Side-chain chemistry of a minibinder against a Rufibacter STAS/SEC14 domain-containing protein

A surface that mixes aliphatic side chains, tyrosines and charged groups sets a binder two tasks at once: it must cover the nonpolar atoms, and it must supply partners for the polar atoms that it cuts off from water. The site studied here, on a STAS/SEC14 domain-containing protein from Rufibacter, posed this problem.

Target sequence: MDPVETESFKVLLNESHQIGILIWKREISLEECQQGLRELFYLLDEHELGKCLIDTNHRGELSSEAEEWEISLLQNDKLTFKAKELHIALLMSEEKYQKMIHDYSLDRVCKYNLPIKINYFTHNEEAMDWLIHEPPVNSK

Starting binder sequence: SSEEIIELVKKLQRKGYYYEQIYDLLPKKYQKLFEKAREEAKKHGGNMLYIVAAFVKLVKKSE

Predicted starting complex, target first:
């Protein structure tokens, strides 16, 4: 399985564990954000995956427009994936993790319409461990 | 100290621990605050990160 790679992102399949992987290579525009995420979800659908990792270490801060687009994507049921539950490991820098903890607001909590579990990590090994050992609900 | 407890909870969350596992490792004083954080997160459909964030706010408020 050959990766899909641009200057802004890389999408690949970990075949051993059936995990879709998106790596953000640098700061991204709204259009690049859309392209990378669409490629990831296309991969998840094509291979019937219920597990993915998104590495945001090099992405920097998203614009308000990109952030709102990401939320709307999950809320509007426009995503197609065949697993009954999707596990997403978000890998980020320690600095970003601390900012999310300390700046987190009740007003920005959004319920997702999709069966998605998201967890947050600062080390790749811990993110992969969680994905590998979490029982897949419908993944085959 | 409260700072040490906060850092412990953050570390456990990043290792993939769920609510009950973290709760059982906390001293009784902090178990009450962690339970309150979970109840606040449940009202809004929050995940483990949200529980941890609410807990940090409650611990700092109690200082």
């Amino acid at each position: 399985m050959d990766p899909v790679e641009t200057e802004s992102f890389k999408v690949l399949l970990n075949e051993s564990h059936q995990i879709g992987i998106l790596i953000w290579k640098r700061e991204i525009s709204l259009e690049e954000c859309q392209q990378g995420l669409r490629e990831l979800f296309y991969l998840l659908d094509e291979h019937e995956l219920g597990k993915c990792l998104i590495d945001t270490n090099h992405r920097g801060e998203l614009s308000s427009e990109a952030e709102e687009w990401e939320i709307s994507l999950l809320q509007n049921d426009k995503l197609t994936f065949k697993a009954k539950e999707l596990h997403i490991a978000l890998l980020m820098s320690e600095e970003k993790y601390q900012k999310m903890i300390h700046d987190y607001s009740l007003d920005r909590v959004c319920k997702y319409n999709l069966p998605i579990k998201i967890n947050y990590f600062t080390h790749n090994e811990e993110a992969m461990d969680w994905l590998i050992h979490e029982p897949p609900v419908n993944s085959k | 100290s409260s700072e040490e407890i906060i850092e412990l909870v953050k570390k456990l969350q990043r290792k993939g621990y769920y609510y009950e596992q973290i709760y059982d490792l906390l001293p009784k004083k902090y178990q009450k605050l962690f339970e309150k954080a979970r109840e606040e997160a449940k009202k809004h459909g929050g995940n483990m990160l949200y529980i941890v964030a609410a807990f940090v706010k409650l611990v700092k408020k109690s200082e």

All structures were computed, and each verdict on binding was a prediction drawn from a modeled interface, not a measurement.

The 63-residue binder initially laid helix 4 against target residues Y97, M100, I101, Y104 and Y120, while helix 1 reached the target's E94, Y97 and E126. Below, residues numbered 94 or higher belong to the target and all others to the binder. Each variant was made from, and compared with, the best design so far, called the template.

The variant carrying K10R, N47S and L49P was predicted to bind far more weakly and could not be placed reliably on the target. In the template, L49 had nestled among target Y97, M100, I101 and Y120, while K10 and N47 supplied hydrogen bonds. Proline may have removed that packing and disturbed helix 4, although its effect was not isolated.

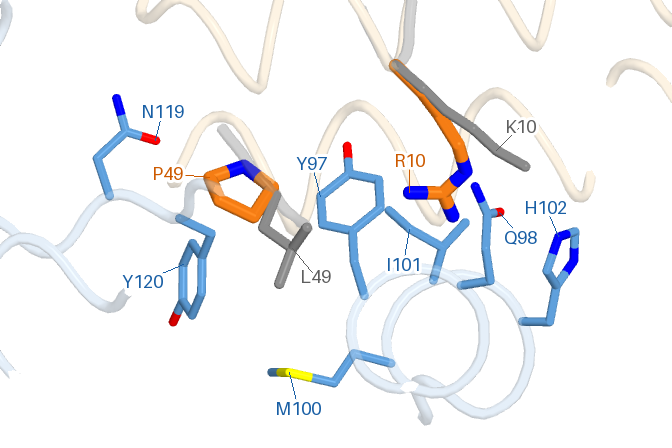
L49P and K10R, overlaid on the template's pose, near target Y97, I101 and Y120, with old side chains gray, new ones orange and target residues blue. These views use one predicted model apiece and draw its polar contacts as dashes; only those that persist from model to model count as bonds in the text.

Together, R14K, L49R and V56S were expected to hurt binding severely. No dependable binding geometry emerged. Lysine preserved the charge at position 14, so the likelier causes lay in helix 4, where arginine brought a charge to the nonpolar surroundings of L49 and serine replaced a valine that had rested on target I101.

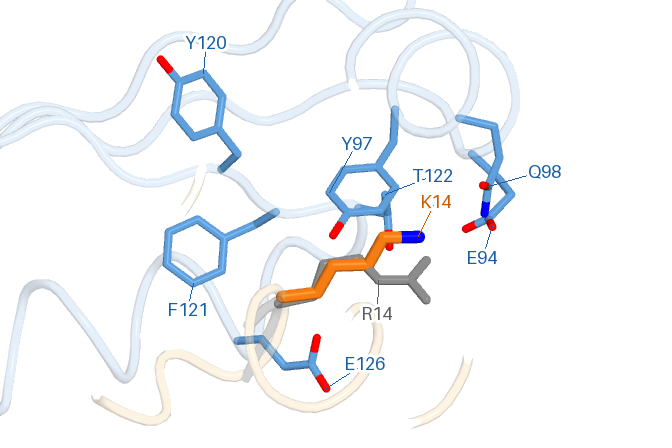
R14K, overlaid on the template's pose, near target E94, Y97 and T122.

L8V, H44N and K60E were predicted to leave binding about unchanged, and the template was retained. Position 8 lay outside the interface. N44 still touched target L106 but traded contact with V109 for a hydrogen bond to Y104, while E60 lost the lysine's bond to target H102. These changes were perhaps minor, or offset one another.

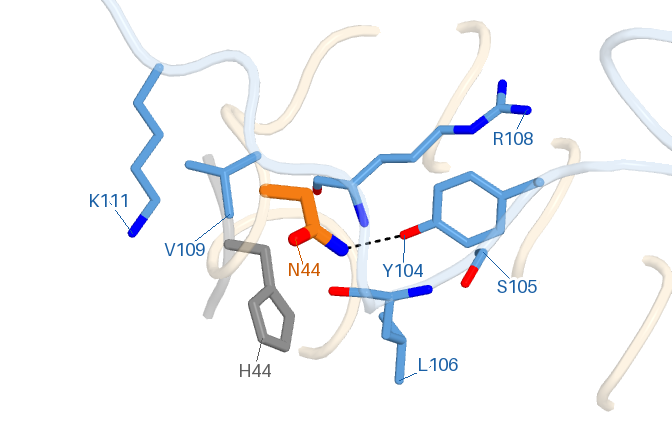
H44N beside target Y104, L106 and V109.

R14K, H44Y and K61E were predicted to boost binding, and this variant became the template. Like the arginine, K14 formed a salt bridge with target E94 and lay against Y97 and T122. Y44 inherited the histidine's contacts with target L106 and V109, and position 61 remained uninvolved. The larger ring may have covered those aliphatic residues better, but no new contact explained the gain.

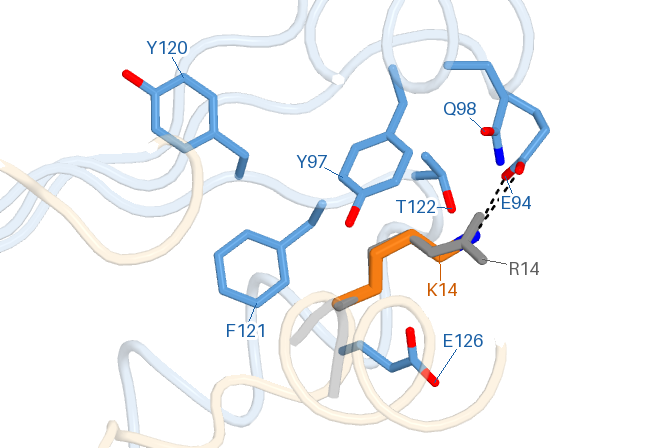
R14K beside target E94, Y97 and T122.

With Y44K, G45S and A53L, the design was expected to be a much weaker binder. K44 gave up the ring's packing on target L106 and V109 and only grazed C110 and K111, and S45 found no lasting partner. L53 still met target I101 and Y104, but hydrogen bonds to H102, N119 and Y120 disappeared elsewhere, suggesting that the binder had shifted.

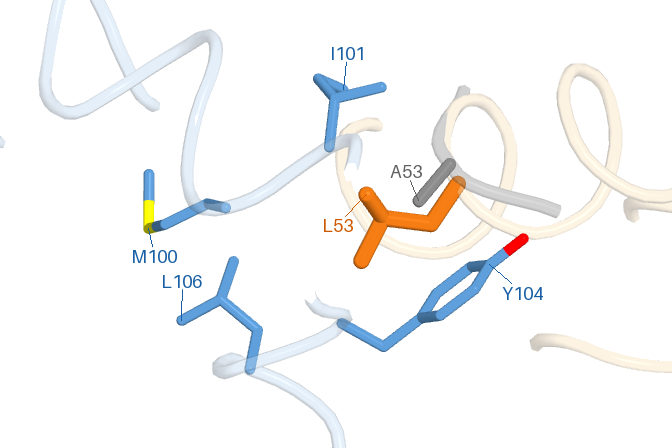
A53L among target M100, I101, Y104 and L106.

The pair K14M and K43G was predicted to diminish binding. Methionine kept the contacts with target Y97 and T122 but, being uncharged, lost the salt bridge to E94. G43 also lost the backbone hydrogen bond to target K111, possibly because glycine loosened the end of helix 3. Either loss could have mattered.

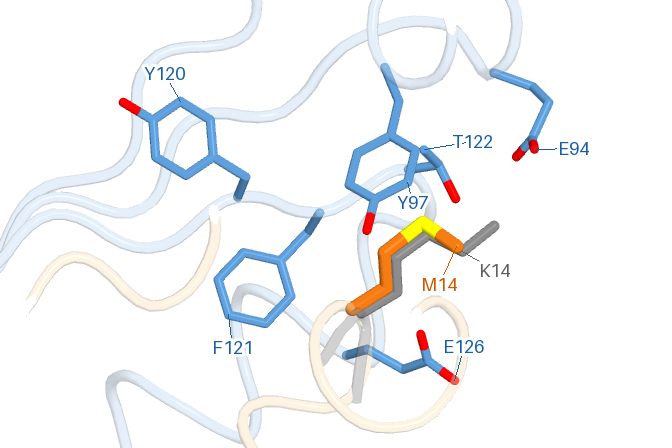
K14M near target E94, Y97 and T122.

Y18N, N47L and L49Y were expected to hurt greatly, and the model settled on no convincing complex. Binder Y18 had hydrogen-bonded to target W130, and N47 to Y120, a bond that a leucine side chain cannot make. Tyrosine at 49 may also have buried a hydroxyl without a partner.

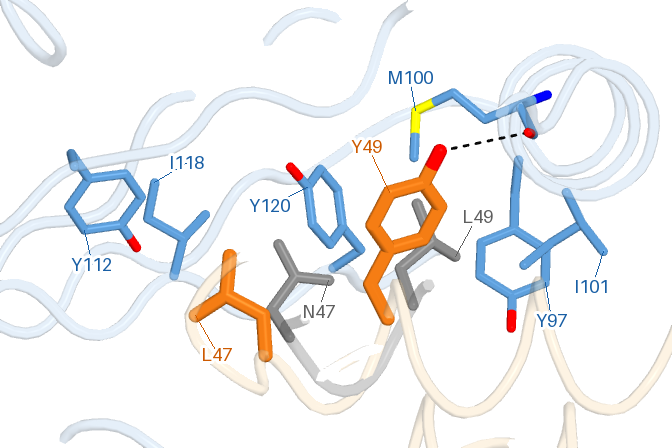
L49Y and N47L with target Y97, M100, I101, Y112 and Y120.

Combining Y18M, N47K and A53S gave a variant predicted to bind much more weakly. Its position on the target was uncertain, leaving only the old contacts as a guide. The edits removed the tyrosine that met target W130 and P135, put a positive charge beside Y120, and added a hydroxyl where alanine had fitted against I101 and Y104.

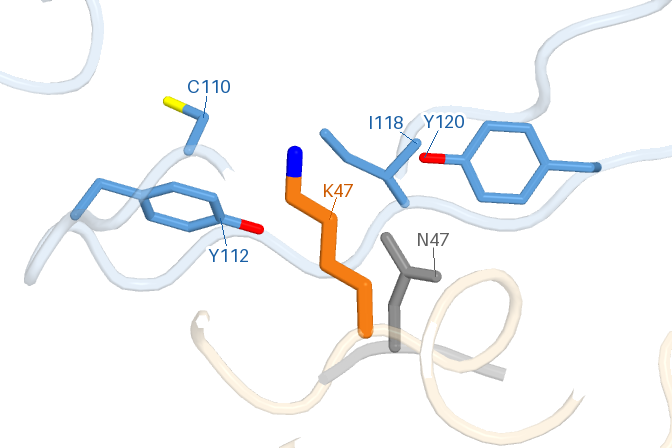
N47K near target Y112, I118 and Y120.

K32P, A41Q and N47E were expected to help, and all were carried forward. Q41 hydrogen-bonded to target Y104, which alanine had not reached. E47 kept the asparagine's bond to target Y120, added one to Y112 and lay against I118, plausibly because a carboxylate on a longer arm could accept bonds from neighboring tyrosine hydroxyls. Position 32 stayed clear of the target, while binder K15 regained a salt bridge with E126.

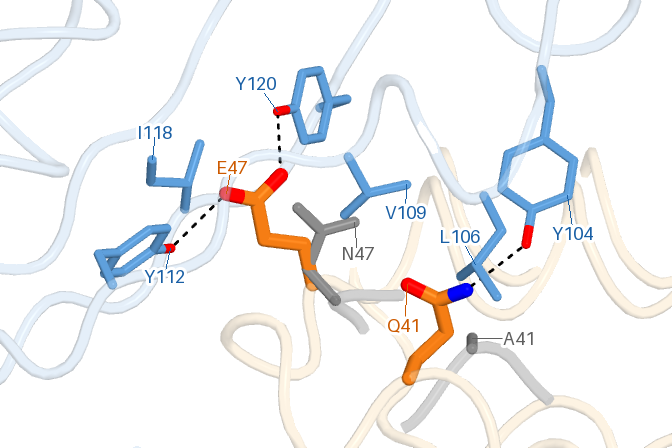
N47E and A41Q with target Y104, Y112, I118 and Y120.

The variant bearing K14R and K15L was expected to be a weaker binder. Arginine reproduced the lysine's contacts with target E94, Y97 and T122, whereas L15 merely leaned on E126 where K15 had paired with its charge. The lost salt bridge was the more evident explanation, although a preference for lysine at 14 could not be excluded.

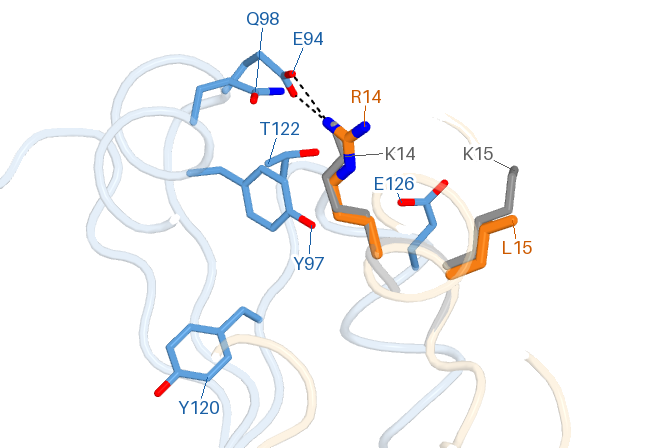
K14R and K15L beside target E94, Y97, T122 and E126.

Y18M, E47K and K57M were predicted to diminish binding sharply, and no trustworthy arrangement was found. Lysine could not accept the hydrogen bonds that E47 had formed with target Y112 and Y120. However, the edits also replaced Y18, the partner of target W130, and K57, which had lain along Y104, so the cause remained ambiguous.

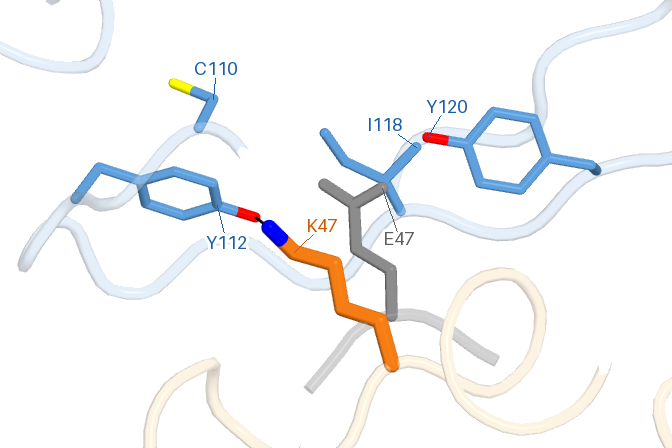
E47K near target Y112, I118 and Y120.

With K14I and E47R, the binder was predicted to bind far more weakly. I14 retained contact with target Y97 but lost E94 and T122. R47 still lay against target I118 and Y120, yet bonded to the backbone of C110 instead of to Y112 and Y120. The remaining packing apparently could not make up for the lost polar pairings.

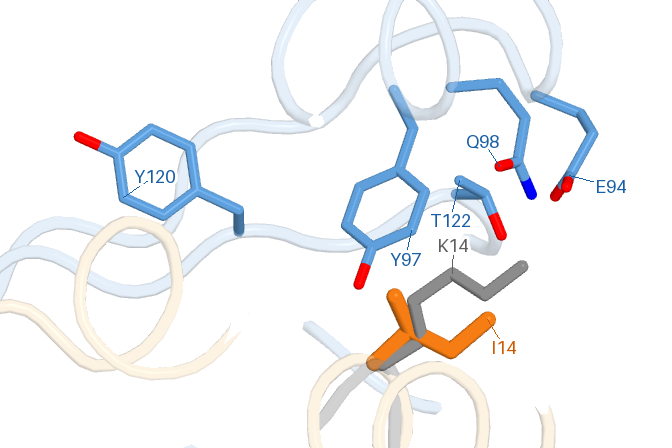
K14I beside target E94, Y97 and T122.

Q13M, Y18L and Y44K were expected to produce a much weaker binder, for which no clear binding mode was obtained. Q13 had hydrogen-bonded to target Y97, N119 and the backbone of Y120, a network that methionine was ill equipped to sustain. Removing the rings that met target W130, L106 and V109 may have compounded the loss.

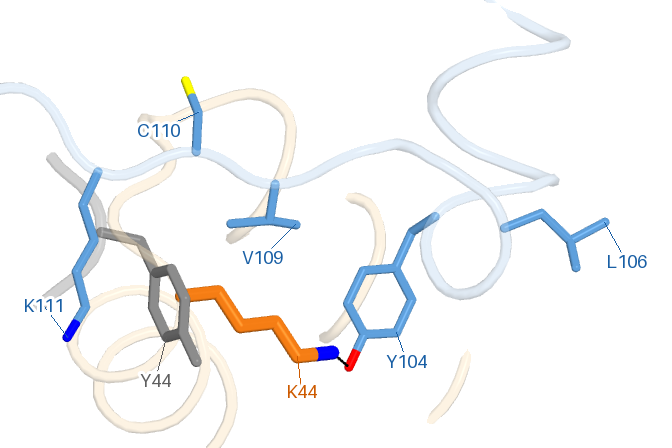
Y44K near target L106, V109 and K111.

The combination of Q13Y, Y44M and A53R was predicted to diminish binding greatly and left the binder's placement unresolved. Tyrosine probably could not reproduce the compact donor and acceptor geometry of Q13, and arginine may have crowded target I101 and Y104. The effect of methionine opposite L106 and V109 could not be separated from these.

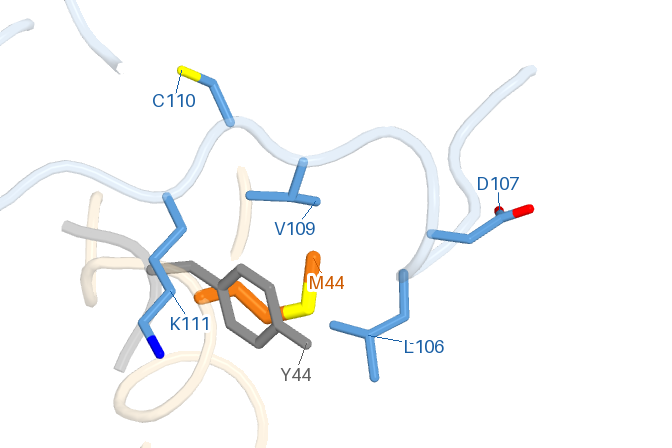
Y44M, overlaid on the template's pose, near target L106, V109 and K111.

E47D, L49V and A53L were expected to hurt binding. Aspartate kept the glutamate's partners, which pointed toward the helix 4 edits. The smaller V49 held target M100 and Y120 but no longer reached Y97 or I101. L53 exchanged I101 for L106 and may have displaced its neighbors, since binder Q41, A54 and K57 all lost contact with target Y104.

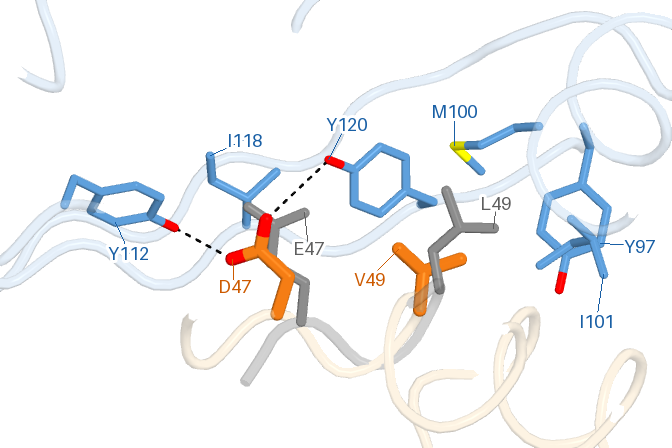
E47D and L49V with target Y97, M100, I101, Y112 and Y120.

The variant with G45N and L49F was predicted to bind more tightly and became the template. Unlike glycine, N45 rested on target Y112 and hydrogen-bonded to its backbone. F49 met the same Y97, M100, I101 and Y120 as leucine, perhaps filling the space more fully without tyrosine's hydroxyl. Binder K43 regained its backbone bond to K111, while E47 and A53 lost some packing. Neither edit could be credited alone.

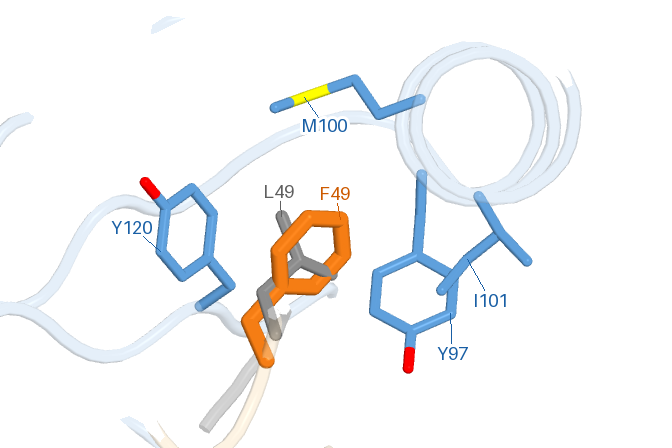
L49F among target Y97, M100, I101 and Y120.

K43L and F49D were expected to hurt severely, and no credible complex remained. K43 had bonded to target K111 through its backbone, which leucine could in principle also do. The likelier cause was aspartate, which replaced a large ring with a small, strongly hydrated charge amid the target's nonpolar side chains.

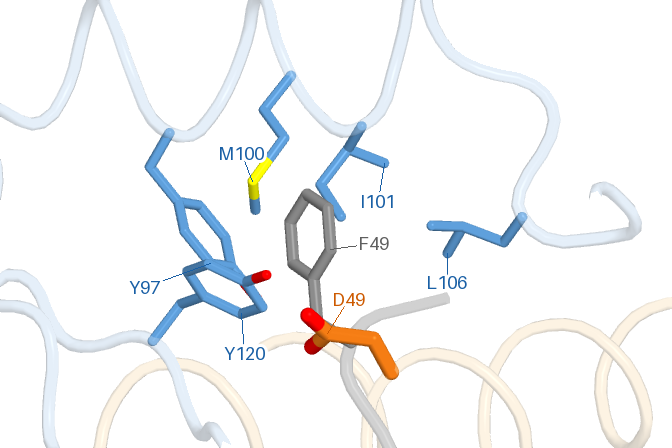
F49D among target Y97, M100, I101 and Y120.

The best design overall therefore carried R14K, K32P, A41Q, H44Y, G45N, N47E, L49F and K61E, and was predicted to bind far more tightly than the starting binder, with a confidently modeled interface.

Final binder sequence: SSEEIIELVKKLQKKGYYYEQIYDLLPKKYQPLFEKAREEQKKYNGEMFYIVAAFVKLVKESE

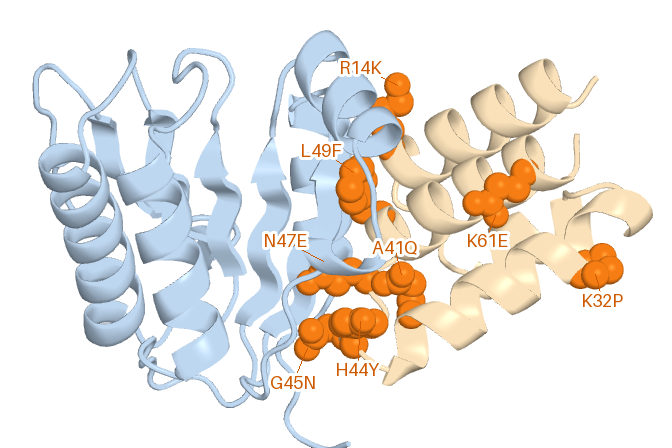
The whole final complex, with the target pale blue, the binder pale orange and side chains that differ from the start as orange spheres.

Because edits came in groups, the preferences of individual positions remained inferences. The predictions favored a large nonpolar side chain at binder position 49, phenylalanine or leucine, against target Y97, M100, I101 and Y120. Around it, the best design kept a small A53 against Y104 and V56 on I101, with Y44 and Y50 covering the stretch of Y104, L106 and V109. At the polar rim, the predictions favored glutamate at 47 facing target Y112, amides at 13, 41 and 45 for hydrogen bonding, and lysines at 14 and 15 opposite target E94 and E126. They disfavored variants with charge, proline, tyrosine or the smaller valine at 49, larger residues at 53, positive charge at 44 or 47, nonpolar residues at 13 to 15, or any of the replacements tried for Y18.